The target was an AlpA family phage regulatory protein from Burkholderiales. Its site combined a helical surface, bearing tryptophan and several basic side chains, with neighbouring loops.

Target sequence: MQNEFLRWPRVRQLTGLSRSTVWRLEKNGQFPARRKLSANSVGWSLIELQAWMQSRNAAATQDSHEVVQ

Starting binder, a helical miniprotein of 92 residues: MPLSPEELLEEYAEFMRRLRELFDEMARTGNRKIARKAIKLAVSMARRTRDVEATMQVLDSVVESYDGIFDVLDDEIFEELEEVAKERRASQ

All structures and binding effects here were computed, not measured, and may be mistaken. Each candidate was made from the reference, the best design up to that point, and compared with it. The starting binder, which could not be placed reliably on the target, was the initial reference.

The first candidate carried tryptophan in place of both Asp60 and Asp71, and isoleucine in place of Glu64. It showed poorer predicted binding and still had no dependable placement. Removing three acids from the third and fourth helices may have been unhelpful against a basic site, but there were no reliable contacts to confirm this.

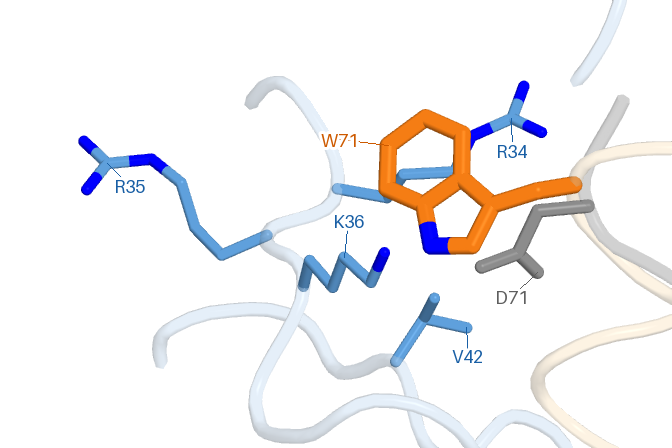
Tryptophan in place of Asp71 near the target's Arg34, Lys36 and Val42, with the old binder laid onto the new pose, the old side chain gray, the new one orange and target residues blue. Only one of the repeated predictions is pictured each time, with dashes for its possible hydrogen bonds; a bond that most other predictions lack is treated as absent in the text.

With tyrosine in place of Asp60 and alanine in place of Gly68, binding was expected to be poorer. These substitutions, in the third helix and the following loop, also left the binder without a settled position, so the cause remained unclear.

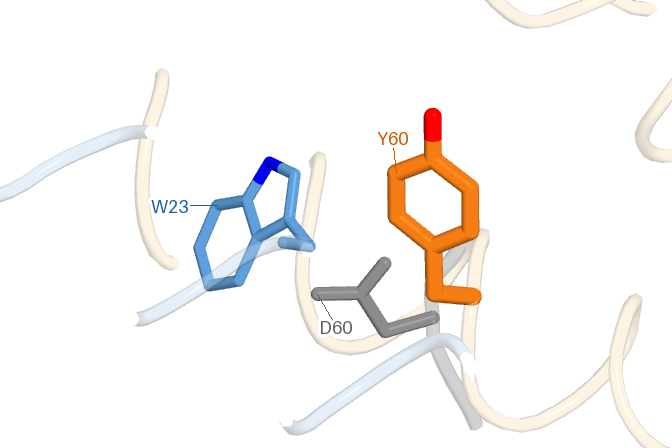
Tyrosine in place of Asp60 near the target's Trp23, with the old binder laid onto the new pose.

After tyrosine was put in place of both Asp75 and Phe78, the binder was predicted to bind more tightly. A defined complex emerged, with both fourth-helix rings against the target's Arg19 and Trp23. Tyr75 also lay against the target's Glu26 and Arg34 and hydrogen-bonded to Arg19 and Glu26, while Tyr78 reached its Ser20. Tyrosine plausibly suited this patch because its ring can rest on tryptophan or arginine while its hydroxyl accommodates polar neighbours. The pair became part of the new reference.

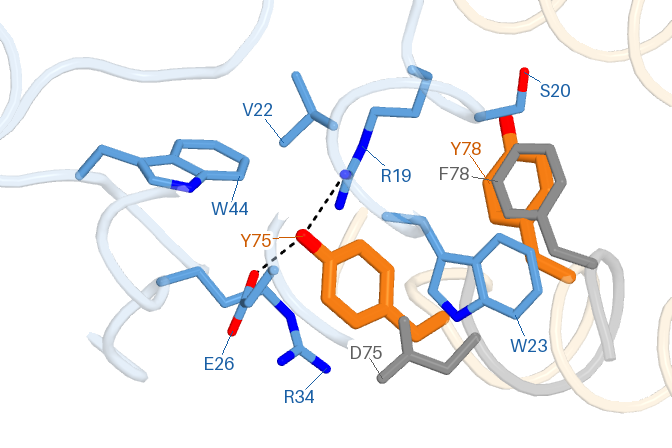
Tyrosines in place of Asp75 and Phe78, with target residues including Arg19, Ser20, Trp23, Glu26 and Arg34.

The model estimated that leucine in place of both Ile34 and Asp74, with aspartate in place of Glu82, boosted binding. The binder shifted on the target. Leu74 lay against the target's Arg19, where Asp74 had formed salt bridges to Arg19 and Arg34, and the binder's Asp60 and Asp71 now paired with Arg19. Asp82 kept its predecessor's contact with the target's Trp23 and added salt bridges to Arg24 and Lys27. The binder's Glu53 replaced Asp60 as hydrogen-bond partner of the target's Ser20, while position 34 stayed off the interface. Better-placed charges may have explained the gain, and all three substitutions were kept.

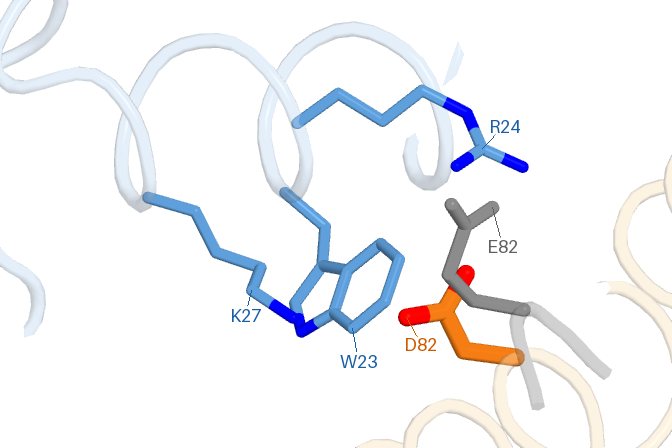
Aspartate in place of Glu82, with the target's Trp23, Arg24 and Lys27.

The next candidate had proline in place of Gly68 and leucine in place of Phe70, and its computed binding was weaker than that of the reference. Both positions only grazed the target, before and after. Elsewhere, the binder's Glu53 lost its hydrogen bond, Asp60 lost its salt bridge, and Lys86 approached the target's like-charged Lys27. A stiffer loop or altered packing within the binder could have moved these groups.

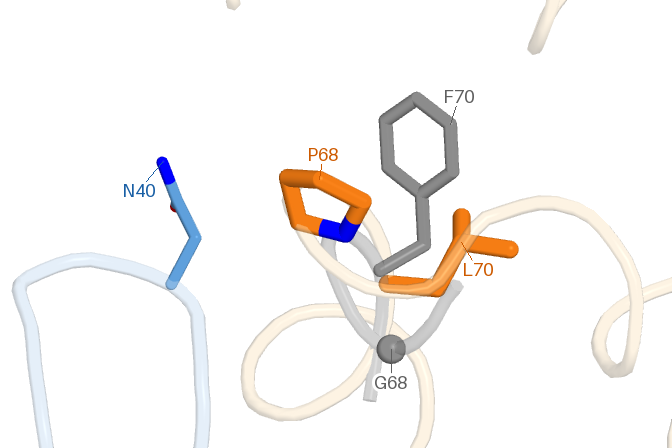
Proline in place of Gly68 and leucine in place of Phe70 near the target's Asn40, with the old binder laid onto the new pose.

Tyrosine in place of Gln57, together with glutamine in place of Ile69, was expected to come out ahead of the reference. The contacts did not explain why. Position 57 lost a faint touch with the target's Ser20, position 69 still only brushed its Asn40, and the binder's Glu53 hydrogen bond disappeared. Both substitutions were carried forward.

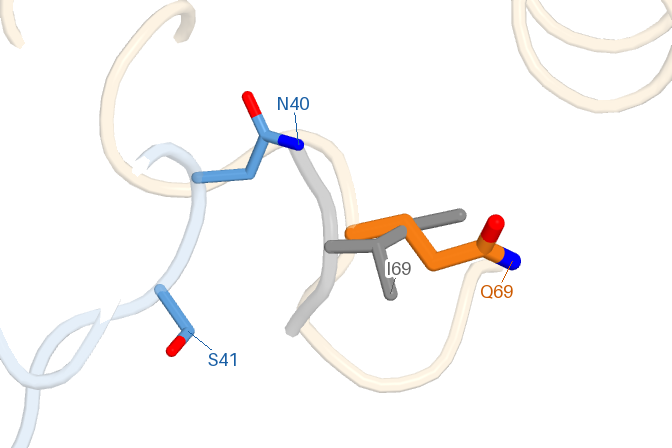
Glutamine in place of Ile69, with the target's Asn40 and Ser41.

The candidate with histidine in place of Val72, glutamate in place of Leu74 and tryptophan in place of Tyr75 showed far poorer predicted binding. It could no longer be placed reliably. Val72 had nestled against the target's Lys36, Asn40 and Ser41, with a backbone hydrogen bond to Asn40. Leu74 had covered the target's Arg19, and Tyr75 had fitted among Arg19, Trp23, Arg34 and Trp44. Added bulk and charge may have spoiled this close fit, though no single substitution could be blamed.

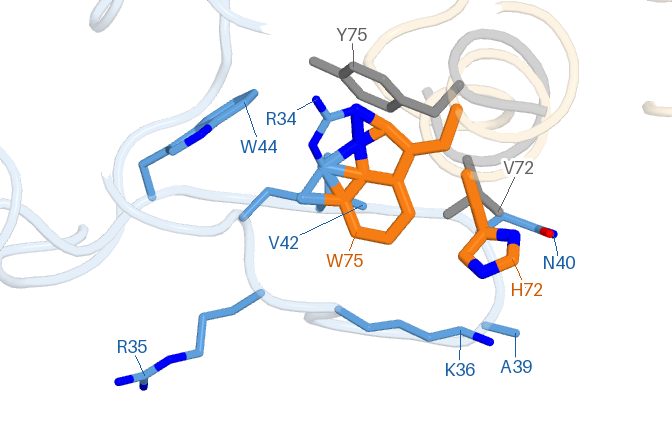
Histidine in place of Val72 and tryptophan in place of Tyr75, with target residues including Arg34, Lys36, Asn40 and Trp44.

With leucine in place of both Phe70 and Asp71, and isoleucine in place of Val72, binding was expected to be much poorer. Again no clear complex formed. Asp71 had supplied a salt bridge to the target's Arg19, which leucine could not, and both it and Val72 had made backbone hydrogen bonds with the target's Asn40. Larger greasy side chains perhaps hindered that close approach of the two backbones.

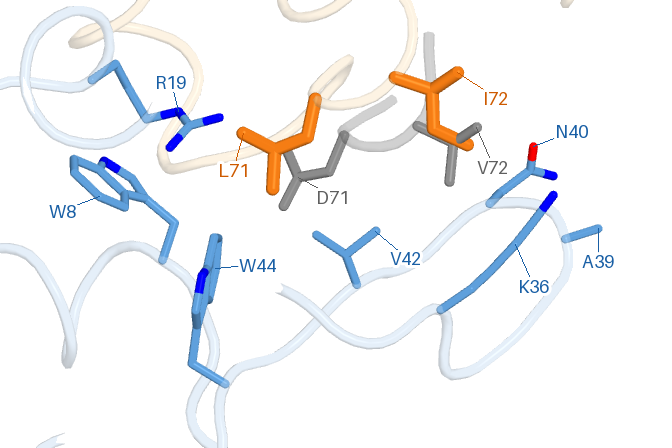
Leucine in place of Asp71 and isoleucine in place of Val72, with target residues including Arg19, Lys36, Asn40 and Val42.

After lysine was put in place of Arg48 and alanine in place of Asp60, the binder was predicted to bind more tightly. Position 48, in the second helix, made no lasting target contact either way. Ala60 gave up the salt bridge to the target's Arg19 but still rested against it. The binder's Glu53 regained its hydrogen bond, Glu64 reached the target's Pro9 and Asp71 its Ser41, while Val72 and Tyr75 shed some packing. The smaller side chain may have let the third helix settle better. This candidate became the reference.

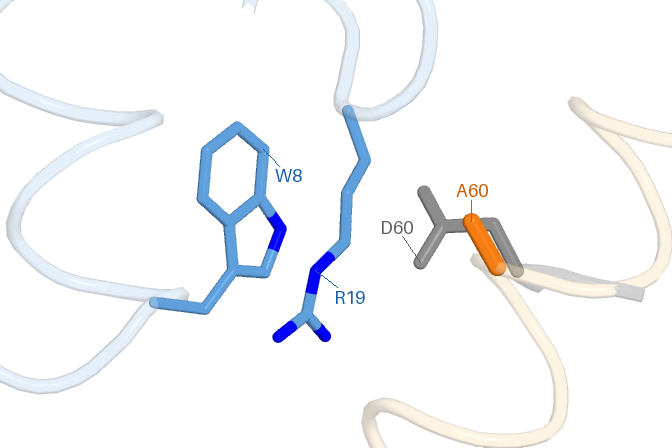
Alanine in place of Asp60, with the target's Trp8 and Arg19.

The model estimated that isoleucine in place of Met56, with aspartate in place of Gly68, greatly diminished binding. Met56 had lain across the target's Ser20 and Trp23, whereas the shorter, branched isoleucine only skimmed Ser20 and Arg24. Asp68 gained a salt bridge to the target's Arg7, and Glu64 one to Arg19, but the binder's Glu53, Ala60 and Glu64 all lost contacts. The new charge pairs apparently could not offset poorer seating of the third helix.

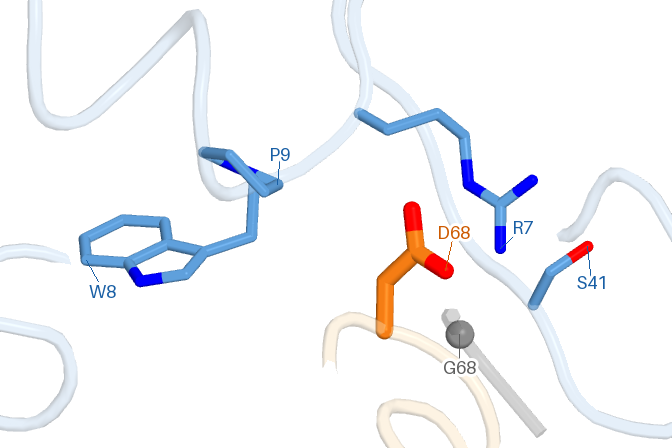
Aspartate in place of Gly68, with the target's Arg7, Trp8, Pro9 and Ser41.

For glutamate in place of Ala60 and valine in place of Tyr78, computed binding was far weaker than that of the reference. The binder had no stable placement. Valine probably could not span the target's Arg19, Ser20 and Trp23 as the ring had, and glutamate may have crowded Arg19 despite its complementary charge.

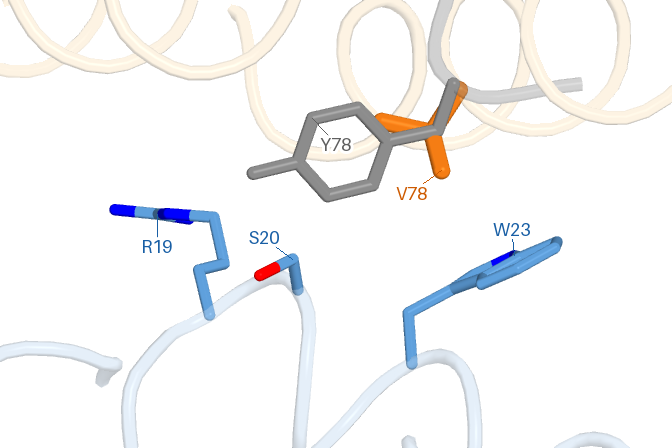
Valine in place of Tyr78, with the target's Arg19, Ser20 and Trp23.

Methionine in place of Phe70, with alanine in place of Leu74, was expected to fall well behind the reference. Position 70 remained marginal to the interface, while alanine lost the leucine's hold on the target's Arg19, presumably being too short. The binder's Tyr75 gained some packing, but Glu53, Glu64 and Asp71 each lost a contact.

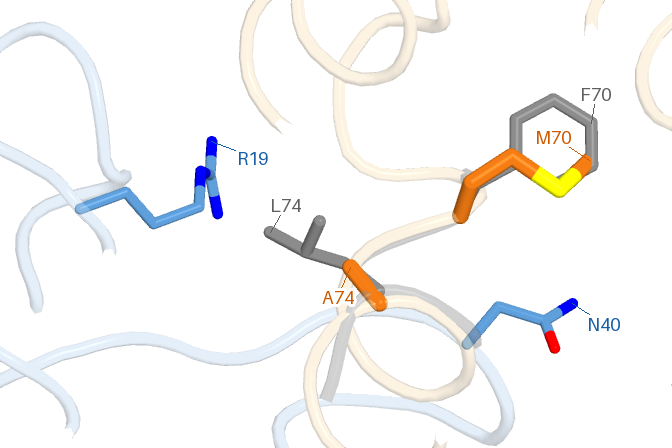
Methionine in place of Phe70 and alanine in place of Leu74, with the target's Arg19 and Asn40.

The candidate with valine in place of Phe70 and isoleucine in place of Leu74 showed much poorer predicted binding. Ile74 still met the target's Arg19, so touching that residue was not enough. The binder's Glu64 left the target's Trp8 and Pro9, and Glu53 lost its hydrogen bond. Phe70 hardly reached the target but may have braced the binder internally, and two beta-branched residues may also have strained the helix.

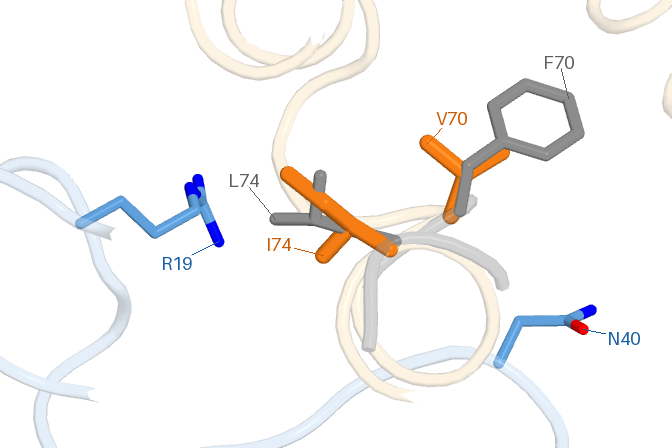
Valine in place of Phe70 and isoleucine in place of Leu74, with the target's Asn40 and Arg19.

With leucine in place of Gln69 and serine in place of Tyr78, binding was expected to be far poorer. The defined complex was lost. Gln69 had been peripheral, so the likelier cause was removal of the ring from the target's Arg19, Ser20 and Trp23, consistent with the earlier valine candidate.

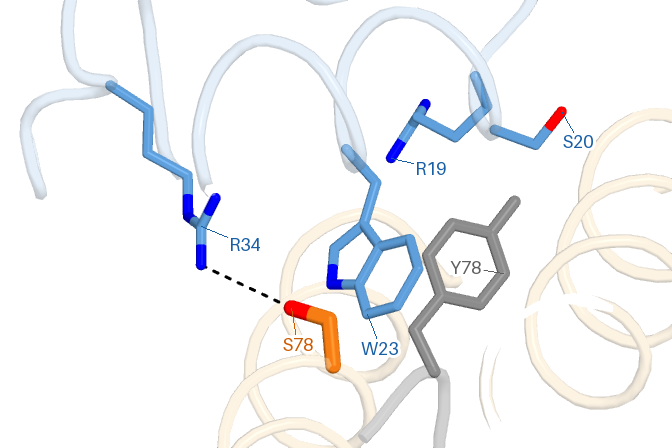
Serine in place of Tyr78, with the target's Arg19, Ser20, Trp23 and Arg34.

After alanine was put in place of Gly68 and phenylalanine in place of Tyr75, the binder was predicted to bind much more loosely. Phe75 kept the packing against the target's Trp23, Arg34 and Val42 and added Trp44, but lost the hydrogen bond to Arg19. Ala68 made the same faint contacts as glycine. Either the missing hydroxyl or a loop conformation that needed glycine could have been responsible.

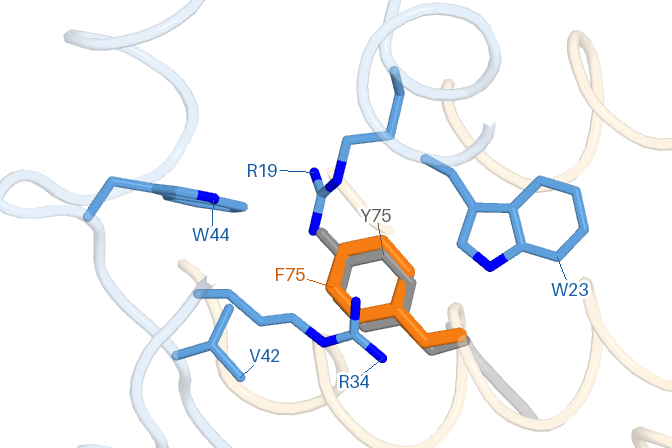
Phenylalanine in place of Tyr75, with the target's Arg19, Trp23, Arg34, Val42 and Trp44.

The model estimated that glutamine in place of Arg32, with leucine in place of Tyr75, left binding about unchanged, and the reference was retained. Position 32 lost a faint touch with the target's Asn40. Leu75 packed only against the target's Arg34, and the binder's Asp71 lost its salt bridge. The contacts did not explain this tolerance, but it suggested that the hydroxyl was dispensable and cast more suspicion on Ala68 in the preceding candidate.

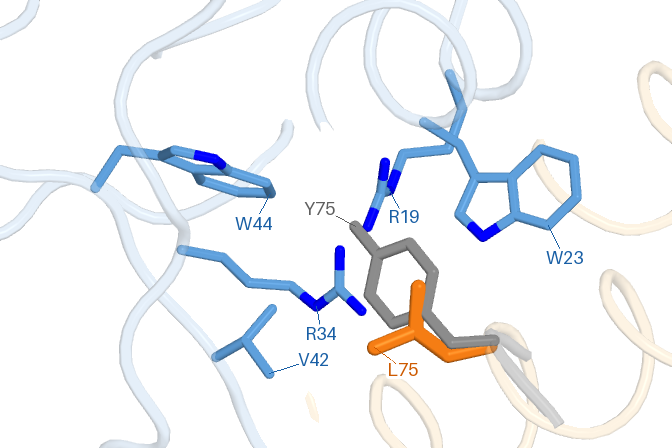
Leucine in place of Tyr75, with the target's Arg19, Trp23, Arg34, Val42 and Trp44.

The best design overall was the candidate that introduced Lys48 and Ala60, which also inherited Leu34, Tyr57, Gln69, Leu74, Tyr75, Tyr78 and Asp82. It was predicted to bind far better than the starting binder, through a confidently modelled interface.

Final sequence: MPLSPEELLEEYAEFMRRLRELFDEMARTGNRKLARKAIKLAVSMARKTRDVEATMYVLASVVESYDGQFDVLLYEIYEELDEVAKERRASQ

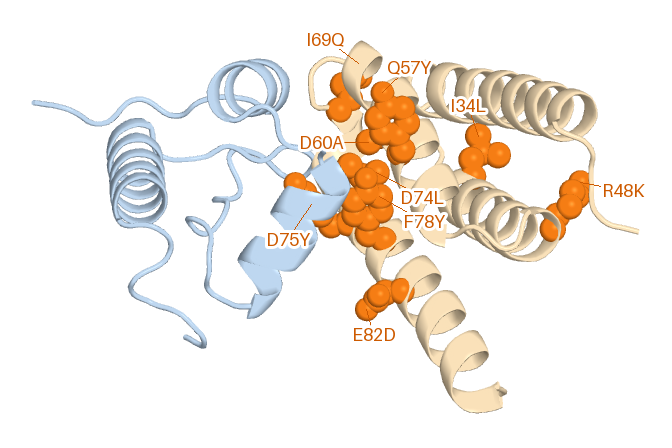
The final complex, with the target pale blue, the binder pale orange and side chains that differ from the start as orange spheres.

The predictions favored covering the target's Arg19, Ser20 and Trp23 with uncharged side chains from two binder helices: a long methionine at 56, a small alanine at 60, leucine at 74 and tyrosine at 78. Tyrosine served at 75, although leucine was tolerated in one pairing. Acids surrounded this centre, with the binder's Glu53 paired to the target's Arg24, Glu64 to Arg12, Asp71 to Arg19, Glu79 to Lys27, and Asp82 to both Arg24 and Lys27. The binder's Asp71 and compact Val72 also held the target's Asn40 loop through backbone hydrogen bonds.

The predictions disfavored candidates that put a small residue at binder position 78, added bulk at 60 or 72, or replaced Leu74 or Asp71. They also disfavored every candidate that replaced Gly68 or Phe70, although these scarcely met the target. Because substitutions always came in groups, these preferences remained inferences about individual positions.